The target is barrier-to-autointegration factor.

Target sequence: MTTSQKHRDFVGEPMGDKPVRCLAGIGEVLGQKLECRGFDKAYMVLGQFLVLKKDEDLFREWLNDICGANAKQSQDCFECLREWCDAFL

Starting antibody Fv, numbered sequentially along each chain: VH: QVQLVQSGAEVKKPGASVKVSCKASGYDFLYFLMHWVRQAPGQGLEWMGYIMFLNGKAKYNEKFKGKATMTSDTSASTAYMELSSLRSDDTAVYYCARSNIFTTLFKYWGQGTTVTVSS VL: DIVMTQSPSTLSASVGDRVTITCKASQSIIFFVAWYQQKPGKAPKLLISDADLLQSGVPSRFSGSGSGTEFTLTISSLQPDDFATYFCQQDYSRSPTFGQGTKLEIK

The two are predicted to dock like this:
């Protein structure tokens, strides 16, 4: 599995106020669905990731439920957040 | 595997009460809501409310406030719904169903509990 | 409450037919509609979420579409296993509501 440029860009710095679409696996369509549910910033998705104790199965199921992320998209987002957390938390 | 196992069928007289249980297994139930949905004979689905295991708080469909009481026992991984002052029009199948906190998508359902109210 | 109105209430069709069920919401729900199938004596089964997202294990002959206030469930080539009752449900609010159901019967 190779990481995308989007993944590398995200994990390379503090996320600050970045929009949710900056997360790996979260493009325009998934980003709009997350925004409609009130998750417009990457840090809000990080919050849910942390509430679920970084559990892969729980987080990926939630991401599928909230915005319809498929297996690839939810895997990419999970790995992006996990690596970011390893670097900065 | 996520499983929701409900208590068995109940036959009650008008004026009585009934308490239906829904035992959850195969997941960490603290991160989810447990909903109750009723279906009268030959009728559609009607959302009654939910309980959040984490804080024990319930939200009710206004139609069922005063009729239904939703509780939980975290140590038993079990949600309960009590129906009071039963009438014949409370005869229905009652389902429990799980959702996450942010959506009301019901991927997992209990098998249903038939409550029959007759004199 | 957001009212979900399904049509038709009953639909008679033959194996192999293409059938469409419509659900109208009393206000815009963007795309937050789910579709369920229910067979007699069984709990409902989630088929589609977010108007068009097919759930895992659901046959590809099922599809959904729509946005705003009008949504459709389509079965492209009806199979014997598809004779059941279908419900739409809004997932827009924390107080979900269901359509009244569409019974799909064999002609």
């Amino acid at each position: 599995m190779t990481t995308s440029q989007k993944h590398r860009d995200f994990v390379g710095e503090p996320m600050g106020d970045k929009p949710v679409r900056c997360l790996a696996g979260i493009g325009e369509v998934l980003g709009q669905k997350l925004e409609c549910r009130g998750f417009d910033k990457a840090y809000m998705v990080l919050g849910q990731f942390l509430v679920l104790k970084k559990d892969e199965d729980l987080f990926r199921e939630w991401l599928n439920d909230i915005c319809g992320a498929n297996a690839k998209q939810s895997q990419d987002c999970f790995e992006c957040l996990r690596e970011w957390c390893d670097a900065f938390l | 595997q996520v499983q929701l196992v409900q208590s068995g069928a109940e036959v009650k007289k008008p004026g009585a009460s009934v308490k239906v249980s829904c035992k959850a297994s195969g997941y960490d139930f603290l991160y989810f809501l447990m909903h109750w949905v009723r279906q009268a004979p030959g009728q559609g689905l009607e959302w009654m409310g939910y309980i959040m295991f984490l804080n024990g708080k319930a939200k009710y469909n206004e139609k069922f406030k005063g009729k239904a009481t939703m509780t939980s026992d975290t140590s038993a991984s079990t949600a309960y719904m009590e129906l009071s002052s039963l009438r014949s029009d409370d005869t229905a199948v009652y389902y429990c169903a799980r959702s996450n906190i942010f959506t009301t998508l019901f991927k997992y359902w209990g098998q249903g509990t038939t409550v029959t109210v007759s004199s | 409450d957001i009212v979900m109105t399904q049509s038709p209430s009953t639909l008679s069709a033959s194996v192999g037919d293409r059938v469409t069920i419509t659900c109208k919401a009393s206000q815009s729900i963007i795309f937050f509609v789910a579709w369920y199938q229910q067979k007699p004596g069984k709990a409902p089964k989630l088929l589609i979420s977010d108007a068009d997202l097919l759930q895992s294990g659901v046959p590809s002959r099922f599809s959904g579409s729509g946005s705003g206030t009008e949504f459709t469930l389509t079965i492209s080539s009806l199979q014997p296993d598809d004779f059941a009752t279908y419900f739409c449900q809004q997932d827009y609010s924390r107080s979900p509501t269901f359509g009244q159901g569409t019974k799909l019967e064999i002609k």

All structures and changes in binding described here are computed predictions, not measurements.

## Design 1

Heavy-chain L to N at position 105, with light-chain F to Y at position 32, is predicted to weaken binding greatly. Originally, the leucine rests against target D65 and the phenylalanine against target C36 and R37. Both sites become more polar, which may spoil that packing, but the variant cannot be placed reliably on the target. The starting design remains the running best.

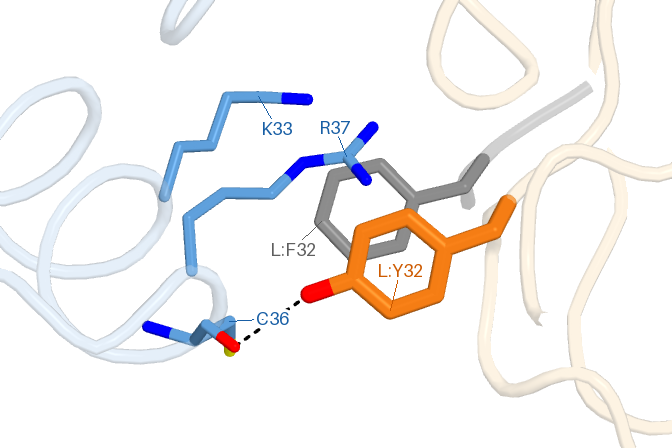
Light-chain F to Y at position 32, with the old side chain gray, the new one orange, and target K33, C36 and R37 blue. Dashes in these pictures mark polar contacts in a single prediction; the text counts only contacts that most of the models share.

## Design 2

Heavy-chain Y to L at position 31 accompanies light-chain F to V at position 32, and predicted binding weakens sharply. The tyrosine covers target L52 and L58, while the phenylalanine meets target C36 and R37. Smaller side chains may fall short of these surfaces, though no dependable structure emerges to show it.

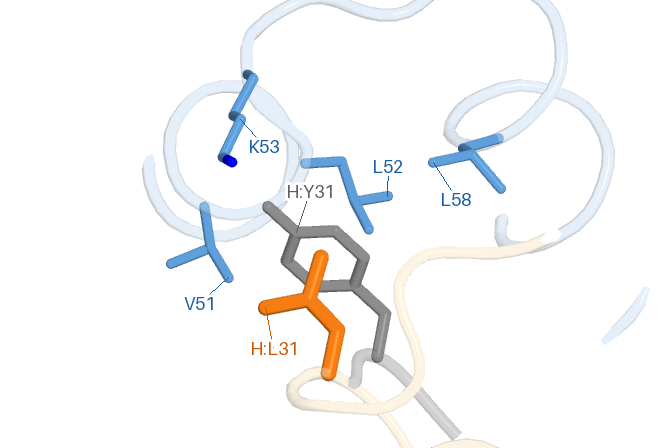
Heavy-chain Y to L at position 31, beside target V51, L52, K53 and L58.

## Design 3

Combining heavy-chain N to K at position 100 with light-chain L to S at position 53 is predicted to weaken binding substantially. The asparagine lies against target W62 and hydrogen-bonds to target D65; the leucine touches target G68. Lysine might fit poorly despite the nearby acid, but the new contacts are uncertain and either substitution could be responsible.

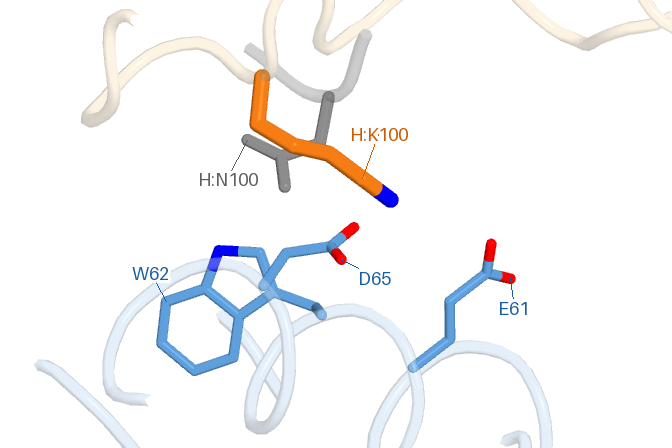
Heavy-chain N to K at position 100, near target E61, W62 and D65.

## Design 4

The heavy chain takes Y to W at position 31 and Y to V at position 108, which is predicted to weaken binding. Tryptophan keeps target L52 but trades target L58 for V51, and valine loses a faint contact with target E61. The larger ring may sit less well on the hydrophobic patch, or heavy-chain Y108 may help support its loop.

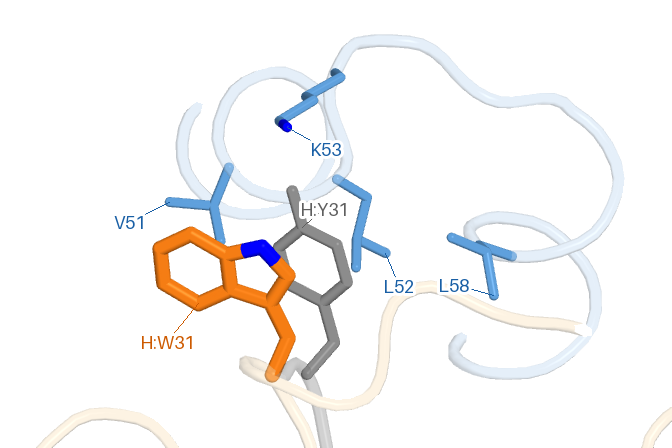
Heavy-chain Y to W at position 31, with target V51, L52, K53 and L58.

## Design 5

With heavy-chain T to H at position 103 and K to N at position 107, modelled binding is far weaker. The threonine contacts target I66, while the lysine hydrogen-bonds to target N64 and forms a salt bridge with target D65. Lost charge and crowding by histidine are both plausible causes, but the variant's placement is unresolved.

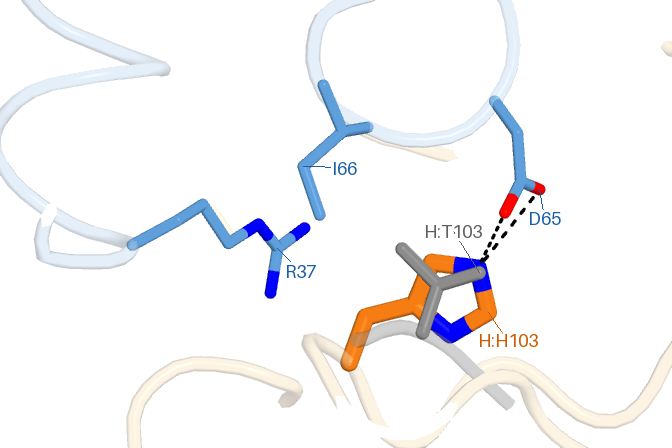
Heavy-chain T to H at position 103, among target R37, D65 and I66.

## Design 6

Light-chain I to E at position 30 and F to N at position 31 are together predicted to weaken binding severely. The original residues lie against target C36 and K33, respectively. No trustworthy complex results, perhaps because polar replacements are poor partners for cysteine and the hydrocarbon stem of lysine.

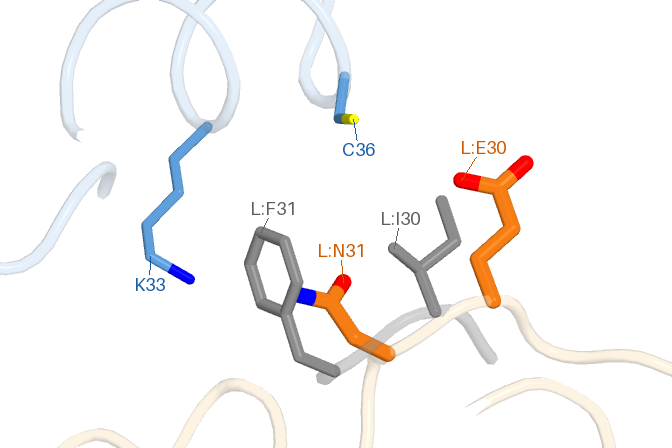
Light-chain I to E at position 30 and F to N at position 31, beside target K33 and C36.

## Design 7

Heavy-chain N to Q at position 100 and F to T at position 102 are together predicted to strengthen binding. Glutamine retains the contact with target W62 and the hydrogen bond to target D65, and now also packs against that aspartate. Threonine exchanges the ring's contacts with target F39, Q48, W62 and I66 for a hydrogen bond to W62. Heavy-chain Y31 also reaches target K53.

A small polar partner may suit the tryptophan better than broad aromatic coverage, although this pair does not separate the effects. Both substitutions enter the running best.

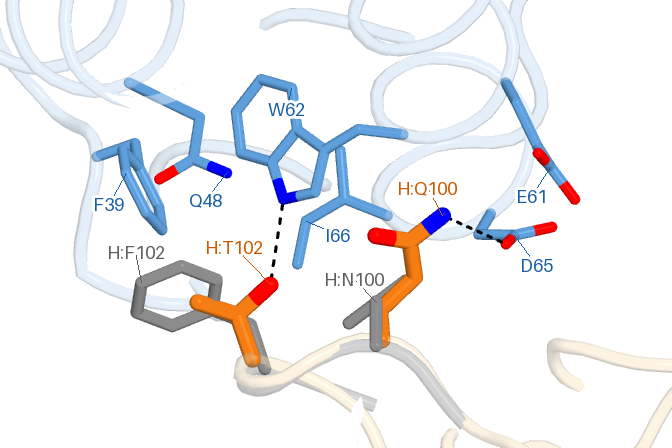
Heavy-chain N to Q at position 100 and F to T at position 102, with target F39, Q48, W62, D65 and I66.

## Design 8

Pairing heavy-chain L to A at position 54 with light-chain F to L at position 32 is predicted to strengthen binding. Neither residue at position 54 steadily touches the target. The new leucine keeps target R37 but leaves C36. Target K33 swaps its salt bridge from light-chain D50 to D52 and gains contact with light-chain L53, while light-chain D91 loses its backbone hydrogen bond to target R37.

The benefit may come from this rearrangement around the target lysine. Both substitutions are carried forward.

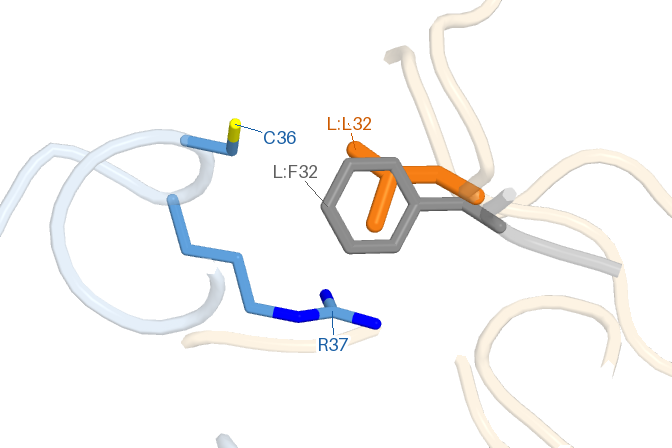
Light-chain F to L at position 32, next to target C36 and R37.

## Design 9

Light-chain L to F at position 32 comes with D to S at position 50, and binding is predicted to weaken. Phenylalanine regains target C36, light-chain D91 recovers its backbone hydrogen bond, and heavy-chain K107 pairs with target E61. Serine, however, only grazes target K33 and R37, where aspartate forms a salt bridge to R37. That loss may outweigh the gains, and design 8 stays the running best.

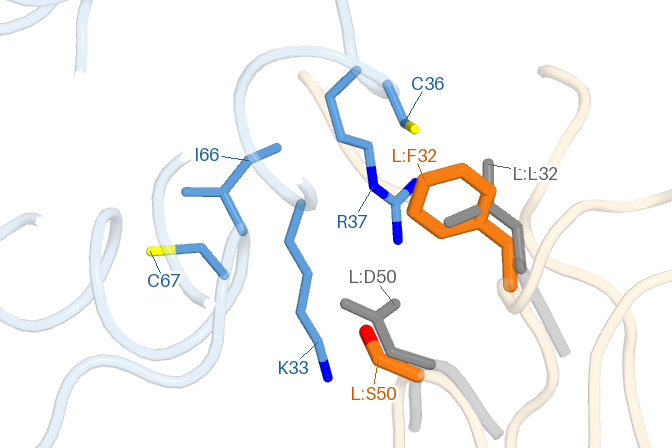
Light-chain L to F at position 32 and D to S at position 50, near target K33, C36 and R37.

## Design 10

Heavy-chain Q to N at position 100 plus T to I at position 104 is predicted to weaken binding greatly. The shorter amide still hydrogen-bonds to target D65 but no longer packs against it or target W62, while heavy-chain T103 gains target R37. Position 104 has no persistent target contact with either residue, so any cost there is presumably indirect, perhaps through loop shape.

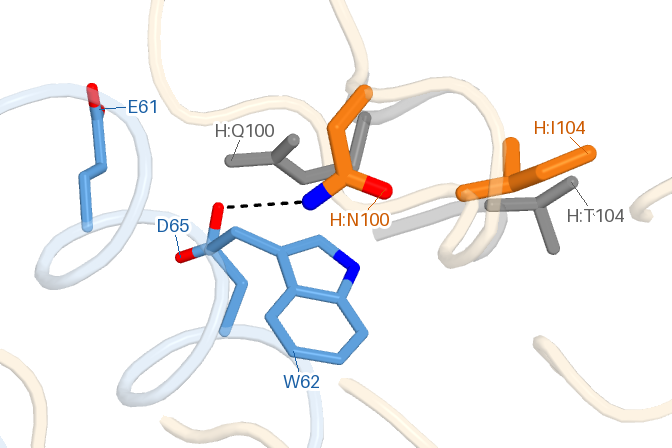
Heavy-chain Q to N at position 100 and T to I at position 104, with target E61, W62 and D65.

## Design 11

Heavy-chain T to F at position 102 and T to I at position 104 leave predicted binding much weaker. Phenylalanine touches target F39 at the expense of the hydrogen bond to target W62; isoleucine makes no lasting contact. Light-chain L32 leaves target R37, and light-chain D52 and L53 leave target K33, which returns to light-chain D50. New contacts from heavy-chain T103 to target R37 and D65 apparently do not compensate.

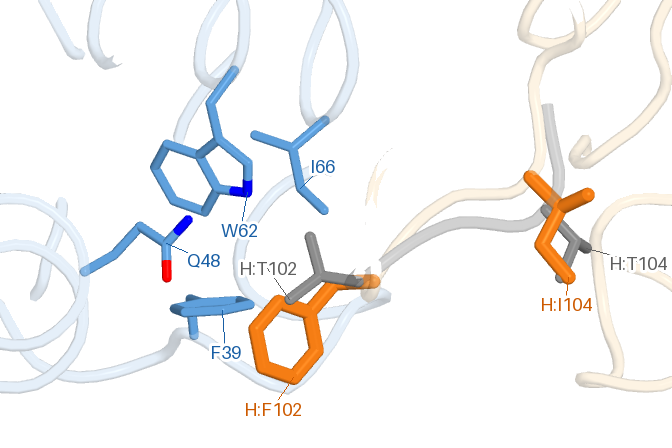
Heavy-chain T to F at position 102 and T to I at position 104, with target F39, Q48, W62 and I66.

## Design 12

Heavy-chain Y to A at position 108, alongside light-chain D to L at position 52, is predicted to weaken binding sharply. Alanine gives up a glancing contact with target E61, and leucine loses the salt bridge to target K33. Heavy-chain T103 and K107 pick up target R37 and N64, respectively. The missing salt bridge is a likely cost, but design 4 also removes the tyrosine and fares worse, so both may matter.

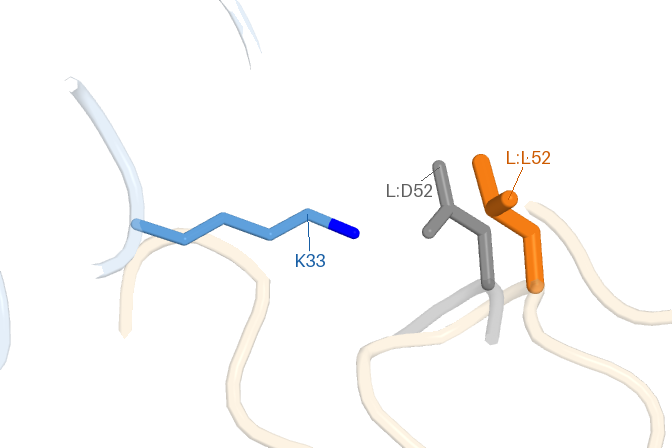
Light-chain D to L at position 52, beside target K33.

## Design 13

Reverting heavy-chain A to L at position 54 and T to F at position 102 is predicted to weaken binding. Position 54 still lacks a stable target contact. Phenylalanine again trades the hydrogen bond to target W62 for contact with F39, although heavy-chain I101 gains a backbone hydrogen bond to that tryptophan. The light-chain shifts of design 11 recur, suggesting that the ring alters how the whole antibody sits. The larger drop in design 11 hints that heavy-chain I104 has its own cost.

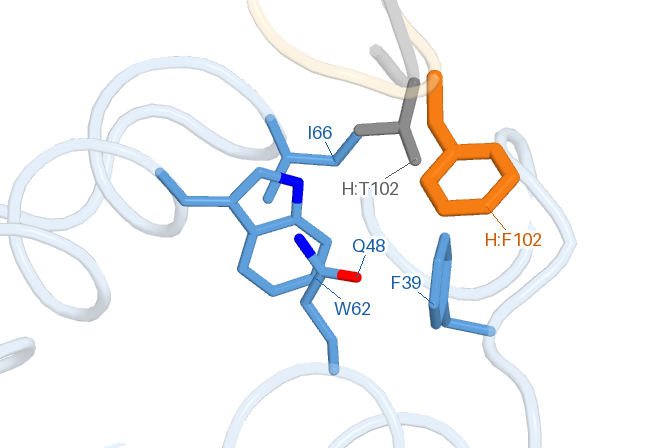
Heavy-chain T to F at position 102, among target F39, Q48, W62 and I66.

## Design 14

Light-chain F to I at position 31 and L to T at position 53 are predicted to strengthen binding greatly. Isoleucine preserves the ring's contacts with target K33 and C36, while threonine replaces leucine's packing against K33 with a hydrogen bond. Light-chain D50 also settles against that lysine, and heavy-chain T103 loosens from target I66.

The pair may serve both the nonpolar stem and the charged tip of the lysine better, though neither substitution is tested alone. This becomes the running best.

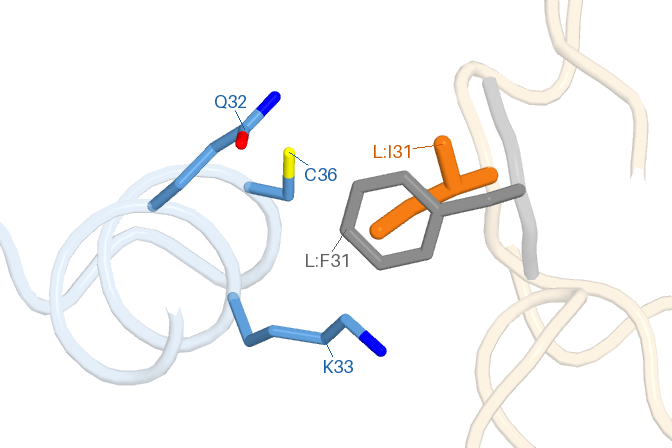
Light-chain F to I at position 31, near target Q32, K33 and C36.

## Design 15

After heavy-chain Q to S at position 100 and T to W at position 103, computed binding weakens drastically. The glutamine engages target W62 and D65, whereas the threonine merely brushes target R37 and I66. Serine may be too short and tryptophan too bulky, but the modelled complex is too uncertain to tell.

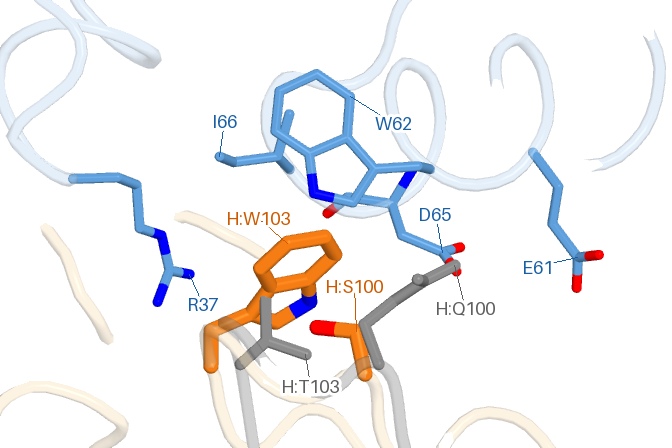
Heavy-chain Q to S at position 100 and T to W at position 103, with target R37, W62, D65 and I66.

## Design 16

Light-chain L to R at position 32 with D to F at position 50 is predicted to weaken binding severely. In the running best, the leucine rests on target R37, while the aspartate forms a salt bridge with it and touches target K33. The variant has no reliable placement; adding a positive charge and removing a negative one probably repels this basic patch.

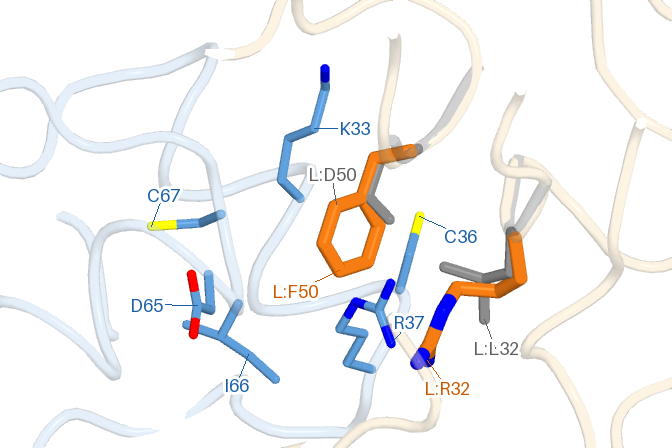
Light-chain L to R at position 32 and D to F at position 50, laid onto the earlier design's pose near target K33, C36 and R37.

## What the predictions favor

Design 14 is the overall best, with a confidently modelled interface and far stronger predicted binding than the start. It carries heavy-chain A54, Q100 and T102 and light-chain I31, L32 and T53.

Final sequence: VH: QVQLVQSGAEVKKPGASVKVSCKASGYDFLYFLMHWVRQAPGQGLEWMGYIMFANGKAKYNEKFKGKATMTSDTSASTAYMELSSLRSDDTAVYYCARSQITTTLFKYWGQGTTVTVSS VL: DIVMTQSPSTLSASVGDRVTITCKASQSIIILVAWYQQKPGKAPKLLISDADTLQSGVPSRFSGSGSGTEFTLTISSLQPDDFATYFCQQDYSRSPTFGQGTKLEIK

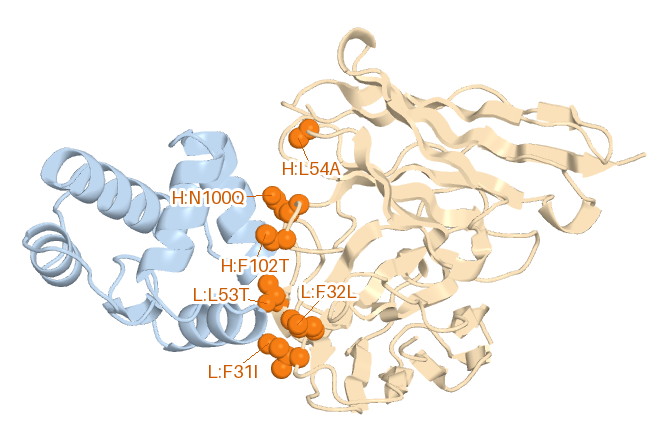
The final complex, with the target pale blue, the binder pale orange and side chains that differ from the start as orange spheres.

Because substitutions come in pairs, preferences at single positions are inferences. In the heavy chain, the predictions favor aromatic Y31 and F32 over target L52 and L58, and positive R98 and K107 opposite target E61 and D65. Around target W62 and D65, they favor a long neutral amide at heavy-chain position 100 and a small hydrogen-bonding residue at 102.

In the light chain, they favor aliphatic residues at positions 30 to 32, specifically I30, I31 and L32, against target K33, C36 and R37. Acidic light-chain D50 and D91 pair with target R37, while light-chain D52 and the hydroxyl-bearing T53 engage target K33.

The predictions argue against removing these charge pairs, putting polar or charged residues at light-chain positions 30 to 32, or adding bulk at heavy-chain positions 102 to 104. They also suggest keeping heavy-chain Y108, despite its slight contact with the target.